# Swaps in a nanobody against a DUF3617 family protein

The target was a DUF3617 family protein from Sphingomonadaceae: MISGRMARATAAVLLATGMLVATTARADAPQTSVLATIEPGQWQLHDTGDNARRNLCVRDPRALLQLGHADTAQCSRFVVAQSPRELTVHYTCPGAGHGRTTIGLVTPRSIKLETQGIAGGLPFQHNYAARRTGACGQ

The starting nanobody, numbered sequentially rather than by an antibody scheme: EVQLVESGGGLVQPGGSLTLSCAASGFTNGKSLQAWYRQAPGKKRELVAAIFNSWFEIYMDSVKGRFTISRDNAKNSVYLQMNSLRAEDTAVYYCARNKRIGQKDRSWGQGTLVTVSS

Structure prediction before any mutation:
């Protein structure tokens, strides 16, 4: 009497929880509000660990996400956290390593950038204060 | 001057566990790169695990899921928990710490021997 009805009810309840969680797709990091705010151009990066300075032509602000793998164009990116003034991205470059970069937006022409990871089997870690200095080609 | 002292090495059977410790003395930057390396006989020293901050850790593929790096800033110490040990994990294990963020100059410990054998 009771046993025949339980089999039909239990099968219907178990399907609801798995589908919505599993269907979220991940893609390369889209242009976020932090990245959209950063002005392209010539940037000077000041490494606050060793006081070295380097210049970089930034045509696409997404290039700032993978400075540990600057010569590697074939990397995927995943947003770990974001807010109006801060972005953390994990990036993976197949065969070349991976890293995690945090950008702190000070102004559209001035950022703080923390990047660390592994490249060529070796760990790297850099903290930059970076500012736009003009147009590329200067 | 920073000095690093590893401890916790020893002889263990396959499948066993060990916890390595690395105590630092002197001033250090708690956010700088801290890592464990290992060198097996006749092999090059290789990275095992690195910790950059409290929420970002990197492991070599052969130890993922078995080894865990961690840090206790109050004790100025870094640890390597090694579980499910295998014969190929036999090596001298070294801790290393960059003297500050971005600086490539690093301090090394003297090493601690881990032997995994029946």
């Amino acid at each position: 009497m009771i046993s025949g009805r339980m089999a039909r009810a239990t099968a219907a309840v178990l399907l609801a929880t798995g589908m919505l969680v599993a269907t979220t797709a991940r893609a390369d990091a889209p242009q976020t509000s932090v990245l959209a705010t950063i002005e392209p151009g010539q940037w000077q990066l000041h490494d606050t660990g060793d006081n070295a300075r380097r210049n970089l032509c930034v045509r696409d602000p997404r290039a700032l996400l993978q400075l540990g793998h600057a010569d590697t164009a074939q990397c995927s990116r995943f947003v770990v956290a974001q807010s109006p003034r801060e972005l953390t991205v994990h990036y993976t470059c197949p065969g070349a390593g991976h890293g995690r970069t945090t950008i702190g937006l000070v102004t559209p022409r001035s950022i703080k950038l923390e990047t660390q990871g592994i490249a060529g089997g070796l760990p790297f870690q850099h903290n930059y204060a970076a500012r736009r200095t003009g147009a590329c080609g200067q | 001057e920073v000095q690093l002292v590893e401890s916790g090495g020893g002889l263990v059977q396959p499948g066993g566990s060990l916890t390595l410790s690395c105590a630092a003395s002197g001033f250090t930057n708690g956010k700088s790169l801290q890592a464990w390396y290992r060198q097996a006989p006749g092999k090059k020293r290789e990275l095992v695990a690195a910790i950059f901050n409290s929420w970002f850790e990197i492991y070599m593929d052969s130890v993922k899921g078995r080894f865990t790096i961690s840090r206790d800033n109050a004790k100025n110490s870094v640890y390597l928990q090694m579980n499910s040990l295998r014969a190929e994990d036999t090596a001298v294990y070294y801790c290393a710490r960059n003297k500050r963020i971005g600086q490539k100059d690093r301090s090394w410990g003297q090493g601690t021997l881990v032997t995994v054998s029946s």

All structures and binding effects described here were predicted by computation, not measured.

## Trial 1: Gly30Ser, Asn53Thr and Phe56Ile

With serine in place of the binder's Gly30, threonine in place of Asn53 and isoleucine in place of Phe56, the predicted interaction was undermined. Phe56 had rested against the target's His90, Arg100 and Gln116, while the other two made little contact. The variant had no reliable pose, so the responsible swap was unclear. The starting design remained the baseline.

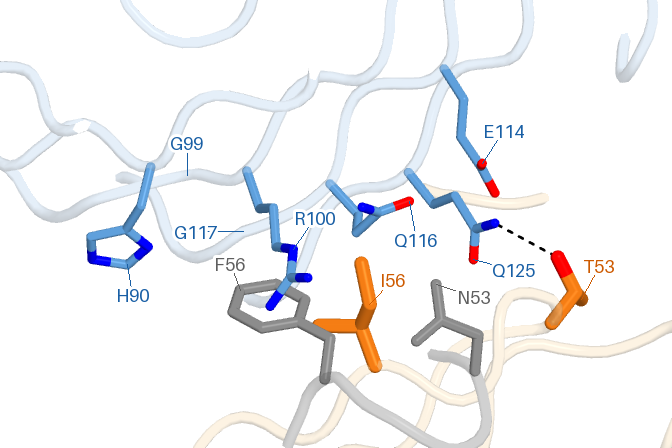
Phe56Ile and Asn53Thr, with old side chains gray, new ones orange and target residues, including His90, Arg100 and Gln116, blue. The close-ups each come from a single predicted structure, whose polar contacts are dashed; only those that persist from model to model count as bonds in the text.

## Trial 2: Ser32Lys, Leu33Phe and Trp55Phe

Lysine in place of Ser32, with phenylalanine in place of both Leu33 and Trp55, was predicted to make the binder less potent. Leu33 and Trp55 had formed backbone hydrogen bonds to the target's Gln125 and Arg100, respectively. Reshaping both contact points may have unseated the nanobody, but no dependable pose emerged, and the swaps were dropped.

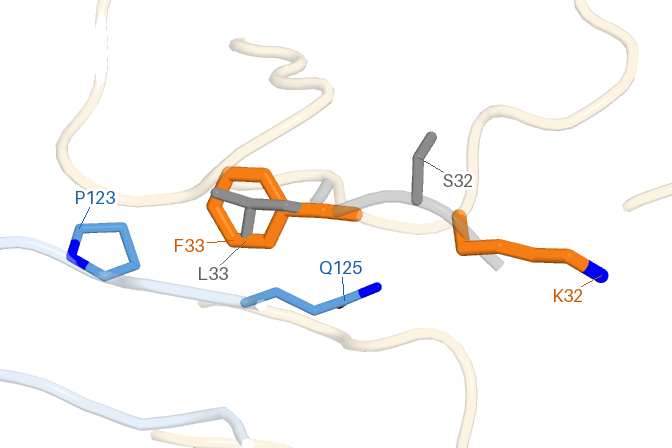
Leu33Phe and Ser32Lys beside the target's Pro123 and Gln125.

## Trial 3: Ile58Met, Gly102Ala and Lys104Tyr

The consequence of methionine in place of the binder's Ile58, alanine in place of Gly102 and tyrosine in place of Lys104 was stronger predicted binding. Met58 kept isoleucine's contacts with the target's His98, Gly117 and Ile118 and added Gly99, while neither Ala102 nor Tyr104 made lasting contact. The pose shifted, costing binder Leu33 its hydrogen bond. Flexible methionine plausibly suited this glycine-rich surface, though its effect was not isolated. All three swaps entered the baseline.

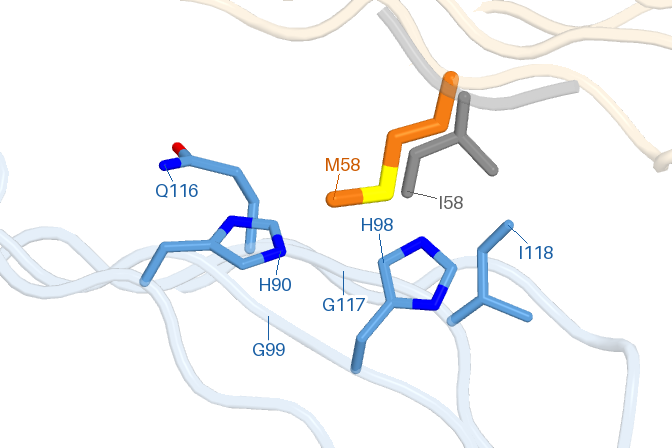
Ile58Met with the target's His98, Gly99, Gly117 and Ile118.

## Trial 4: Glu57Pro

Introduced into this binder, proline in place of Glu57 improved modelled binding and was kept. Neither residue engaged the target steadily, but the nanobody shifted: its Ser54 gained a hydrogen bond to target Gln116, and its Leu47 and Met60 reached target Gly121 and Ile118. Binder Phe56 lost contact with Gln116. Proline restricts the backbone, so it may have acted by reshaping CDR2.

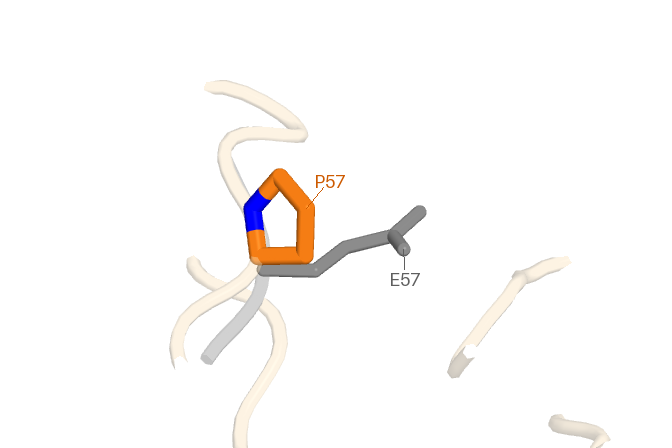
Glu57Pro, with no target residue near enough to draw.

## Trial 5: Leu33Arg

For arginine in place of the binder's Leu33, the computed change in binding was a large decrease. Leucine had lain against the target's Pro123 and Gln125, whereas the variant could not be placed reliably and was discarded. A long, charged side chain probably fitted poorly against the nonpolar proline ring.

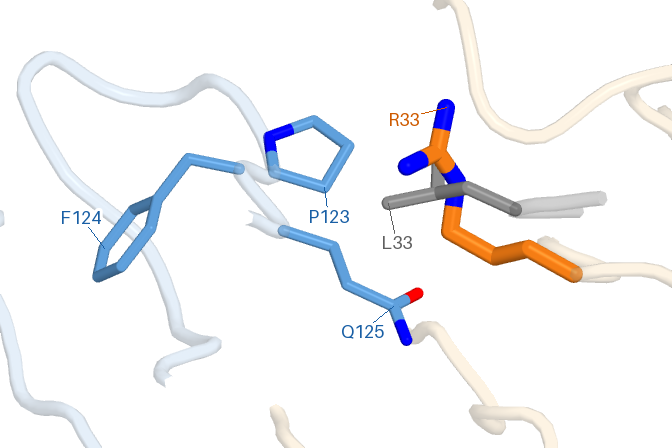
Leu33Arg near the target's Pro123, Phe124 and Gln125.

## Trial 6: Asn53Thr and Ser54Asn

When introduced into the binder, threonine in place of Asn53 and asparagine in place of Ser54 improved predicted binding. Thr53 retained the backbone hydrogen bond to target Gln125 and added another bond to it, presumably through its hydroxyl. Asn54 preserved the bond to target Gln116. Elsewhere, the binder's Arg100 and Ile101 gained contacts with target Asn127 and Asp50. Both swaps were carried forward, including a threonine that had been part of the losing combination in trial 1.

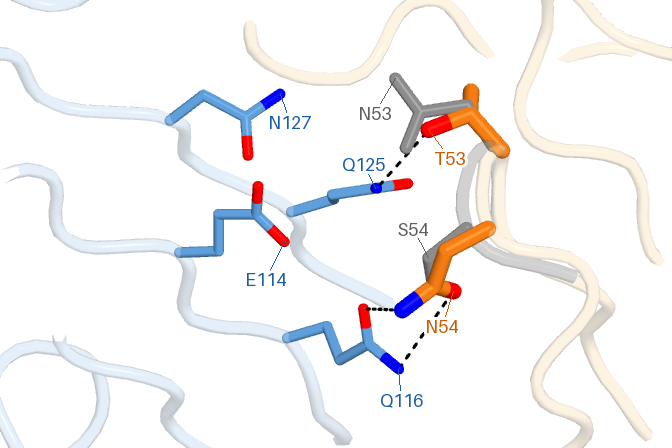
Asn53Thr and Ser54Asn with the target's Glu114, Gln116, Gln125 and Asn127.

## Trial 7: Leu33Ile, Phe56Ile and Arg100Ser

Owing to isoleucine in place of both Leu33 and Phe56 and serine in place of the binder's Arg100, the modelled interaction was reinforced. Ile33 extended its reach from target Pro123 to Phe124 and Gln125, and Ile56 met target Gln116 as well as target Arg100. Ser100 gave up all the old arginine's contacts, including a salt bridge to target Asp47. Broader packing by the branched side chains may have outweighed that loss. This became the baseline.

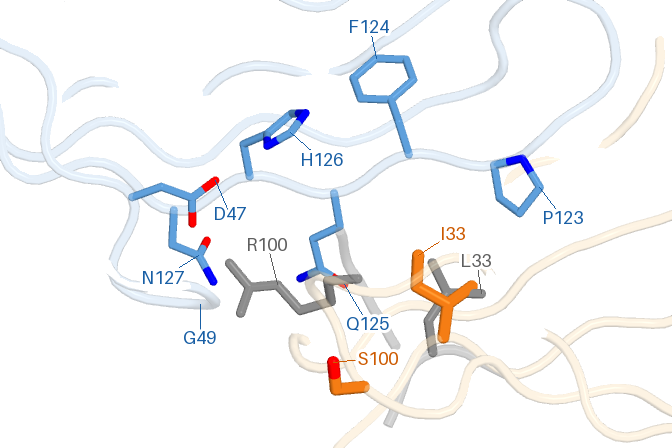
Leu33Ile and Arg100Ser with the target's Asp47, Pro123, Phe124 and Gln125.

## Trial 8: Asn54Phe, Ile101Leu and Ala102Ser

Phenylalanine in place of Asn54, leucine in place of Ile101 and serine in place of Ala102 rendered the binder less potent in the prediction. Phe54 could not supply asparagine's hydrogen bond to target Gln116, Leu101 lost the contact with target Gly49, and Ser102 found no steady partner. New packing by binder Trp55 apparently did not compensate, and the baseline stood.

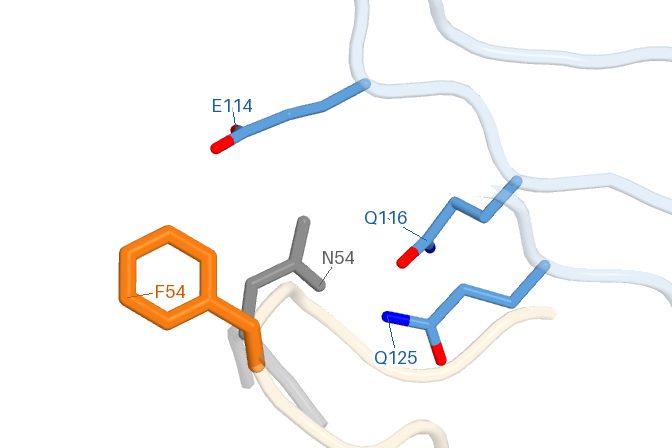
Asn54Phe beside the target's Glu114, Gln116 and Gln125.

## Trial 9: Ile101Gly

Glycine in place of the binder's Ile101 resulted in roughly preserved predicted binding. Side-chain contact with target Gly49 gave way to a main-chain hydrogen bond with target Gln125, while binder Ile56 lost touch with target Gln116. These changes may have cancelled out, and the swap was not kept.

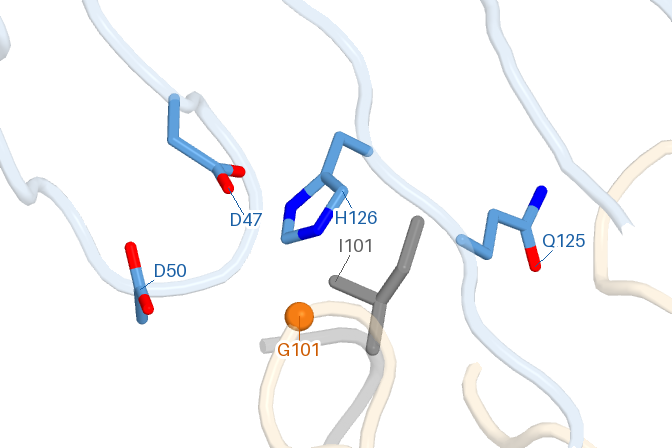
Ile101Gly, with the old binder overlaid on the new pose, near the target's Asp47, Asp50 and Gln125.

## Trial 10: Ala50Thr, Asn54His and Met58Thr

Introduced into the binder, threonine in place of both Ala50 and Met58, with histidine in place of Asn54, was a severe setback for predicted binding. Ala50 had touched target Pro123, Asn54 had bonded to target Gln116, and Met58 had spanned the target strands carrying His98 and Ile118. Threonine may have been too bulky at 50 or too short at 58, but there was no trustworthy pose to check. None was retained.

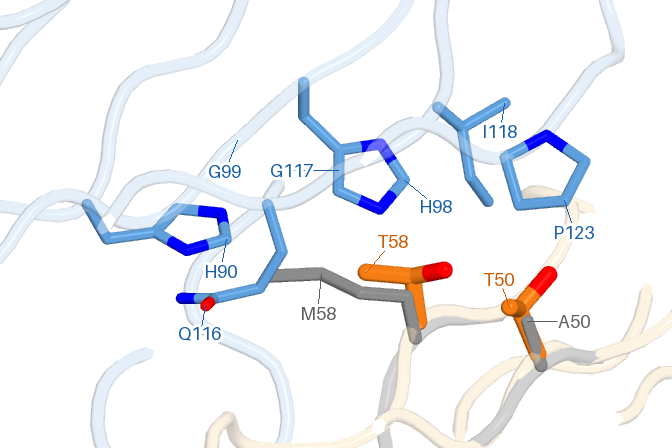
Met58Thr and Ala50Thr, overlaid on the earlier pose, with the target's His98, Ile118 and Pro123.

## Trial 11: Phe52Asp, Ile101Leu and Ala102Gly

With aspartate in place of the binder's Phe52, leucine in place of Ile101 and glycine in place of Ala102, computed binding fell sharply. Phe52 had covered the target's Gln116, Gly117 and Pro123 through Gln125. Trading that ring for a small charged group was the likeliest cause, though it was not tested alone. The variant lacked a convincing pose and was dropped.

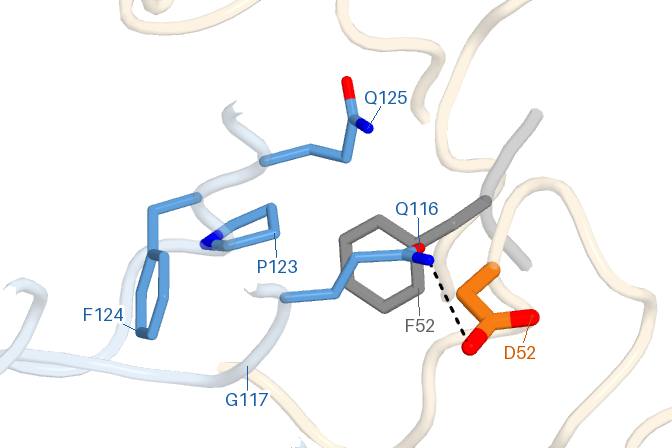
Phe52Asp with the target's Gln116, Gly117, Pro123, Phe124 and Gln125.

## Trial 12: Arg106Ile

When introduced into the binder, isoleucine in place of Arg106 had essentially no effect on predicted binding. Arginine had only grazed target Leu122. Isoleucine made no lasting contact, although binder Tyr104 now settled against that leucine. The position looked peripheral, and the baseline was unchanged.

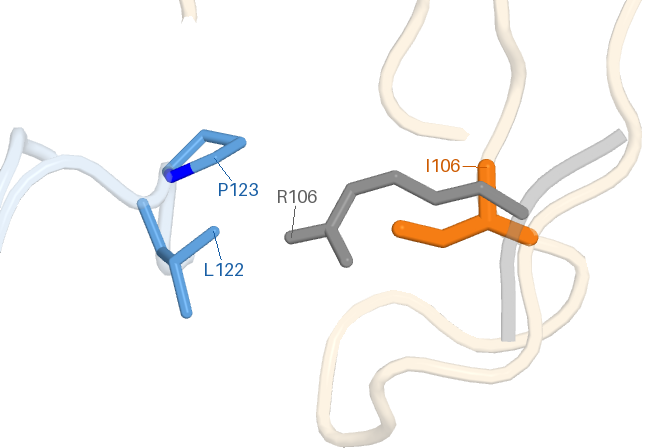
Arg106Ile near the target's Leu122 and Pro123.

## Trial 13: Ser32Tyr, Pro57Thr and Ile101Gly

With tyrosine in place of the binder's Ser32, threonine in place of Pro57 and glycine in place of Ile101, the modelled interaction was largely undisturbed. Positions 32 and 57 still had no steady partners, and Gly101 traded target Gly49 for glancing contact around target Phe124. Proline thus seemed dispensable here, so losing glutamate may have contributed in trial 4. These swaps were not adopted.

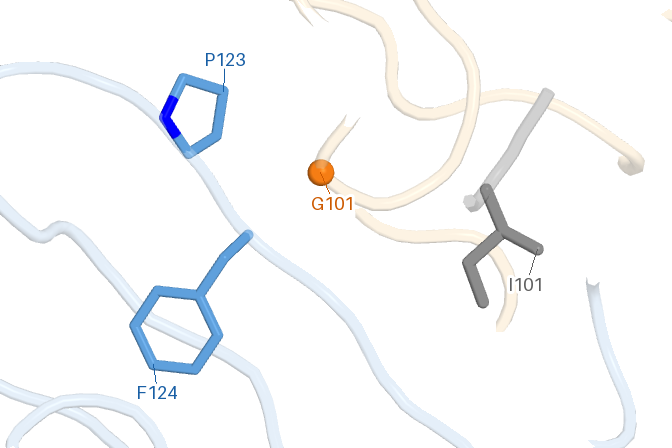
Ile101Gly, with the old binder overlaid on the new pose, beside the target's Pro123 and Phe124.

## Trial 14: Met58Tyr

Tyrosine in place of Met58 was predicted to leave the binder less potent. It kept contact with the target's His98 and Ile118 but lost Gly99, Arg100, Gln116 and Gly117. The pose moved, and the binder's Leu47 and Met60 came away from target Ile118. The rigid ring probably could not follow the surface as methionine had, and Met58 stayed.

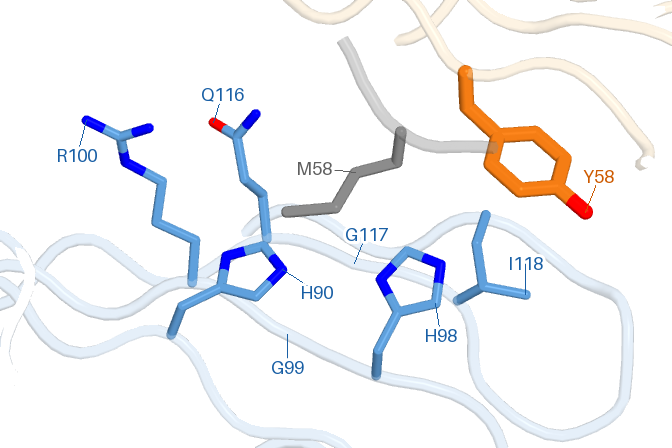
Met58Tyr with the target's His98 through Arg100 and Gln116 through Ile118.

## Trial 15: Tyr104Phe

Phenylalanine in place of the binder's Tyr104 left computed binding about the same. Tyrosine had no stable contact and phenylalanine merely brushed target Leu122, suggesting that the hydroxyl mattered little. The baseline kept tyrosine.

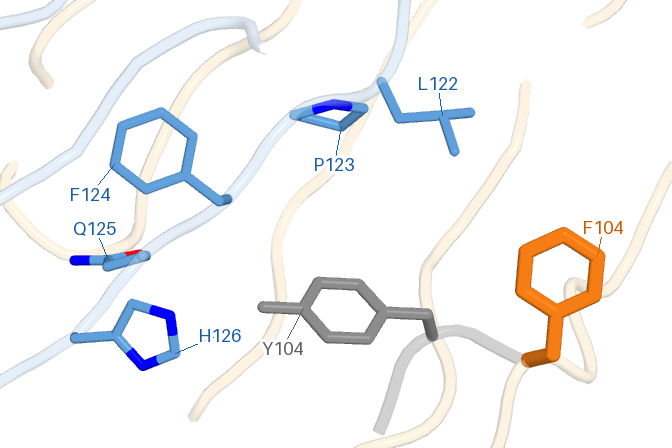
Tyr104Phe near the target's Leu122 through His126.

## Trial 16: Ile56Leu and Arg106Tyr

Introduced together, leucine in place of the binder's Ile56 and tyrosine in place of Arg106 were a major setback for predicted binding. Leu56 made a backbone hydrogen bond to target Gln116 but lost isoleucine's packing against that residue and target Arg100. Tyr106 only skimmed target Pro123. The lost packing seemed the likelier cause, though neither swap was isolated, and both were rejected.

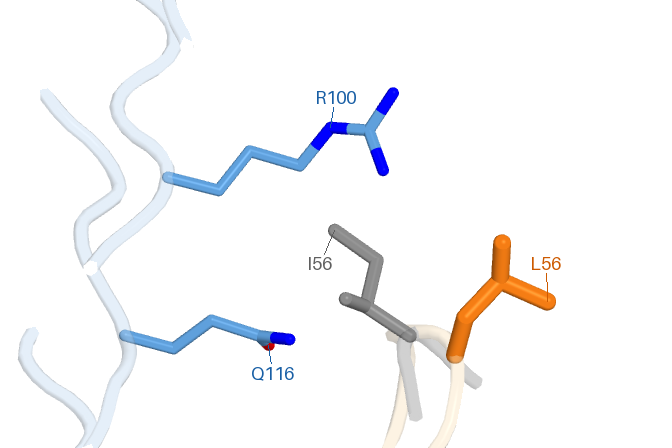
Ile56Leu beside the target's Arg100 and Gln116.

## Trial 17: Tyr59Ser and Arg106Asn

For serine in place of the binder's Tyr59 and asparagine in place of Arg106, the predicted change in binding was negligible. Position 59 exchanged its backbone hydrogen bond to target His98 for faint contact, and Asn106 had no steady partner. The contacts did not explain why losing that bond cost so little. The baseline stood.

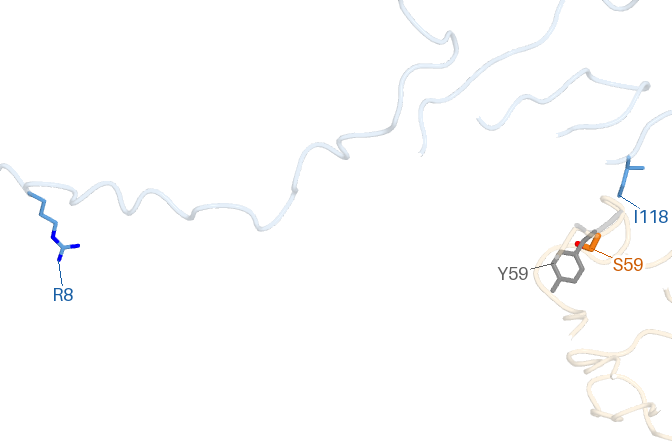
Tyr59Ser with the target's Arg8 and Ile118.

## The overall best design and what the predictions favored

The best design came from trial 7, with a confidently modelled interface and far better predicted binding than the start. It carried Ile33, Thr53, Asn54, Ile56, Pro57, Met58, Ser100, Ala102 and Tyr104: EVQLVESGGGLVQPGGSLTLSCAASGFTNGKSIQAWYRQAPGKKRELVAAIFTNWIPMYMDSVKGRFTISRDNAKNSVYLQMNSLRAEDTAVYYCARNKSIAQYDRSWGQGTLVTVSS

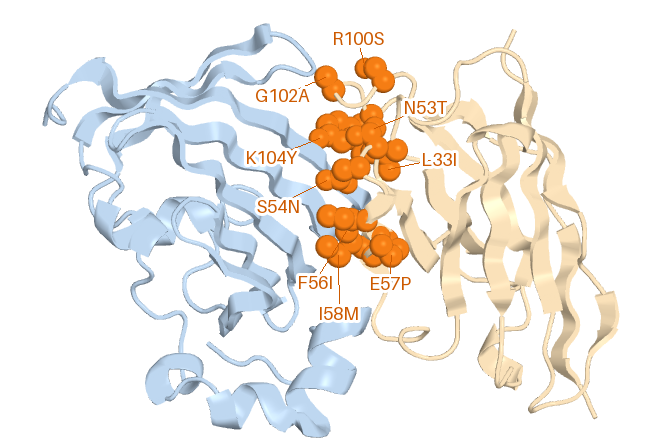
The final complex, with the target pale blue, the binder pale orange and side chains that differ from the start as orange spheres.

The predictions favored an interface carried mainly by CDR2, lying across the target's strands. Nonpolar binder residues Ile33, Leu47, Ala50 and the aromatic Phe52 gathered around target Pro123. Flexible Met58 covered target Gly99 and Gly117, Met60 met target Ile118, and branched Ile56 lay against target Arg100 and Gln116. Small polar side chains at binder positions 53 and 54 supplied hydrogen bonds to the target's Gln125 and Gln116. CDR3 was more forgiving, tolerating swaps at 101, 104 and 106.

The clearest things to avoid in the binder were arginine at 33 and tyrosine at 58, each tested alone. Less directly, from combined swaps, the predictions also disfavored aspartate at 52, aromatic rings at 54, leucine at 56 and threonine at 50 or 58.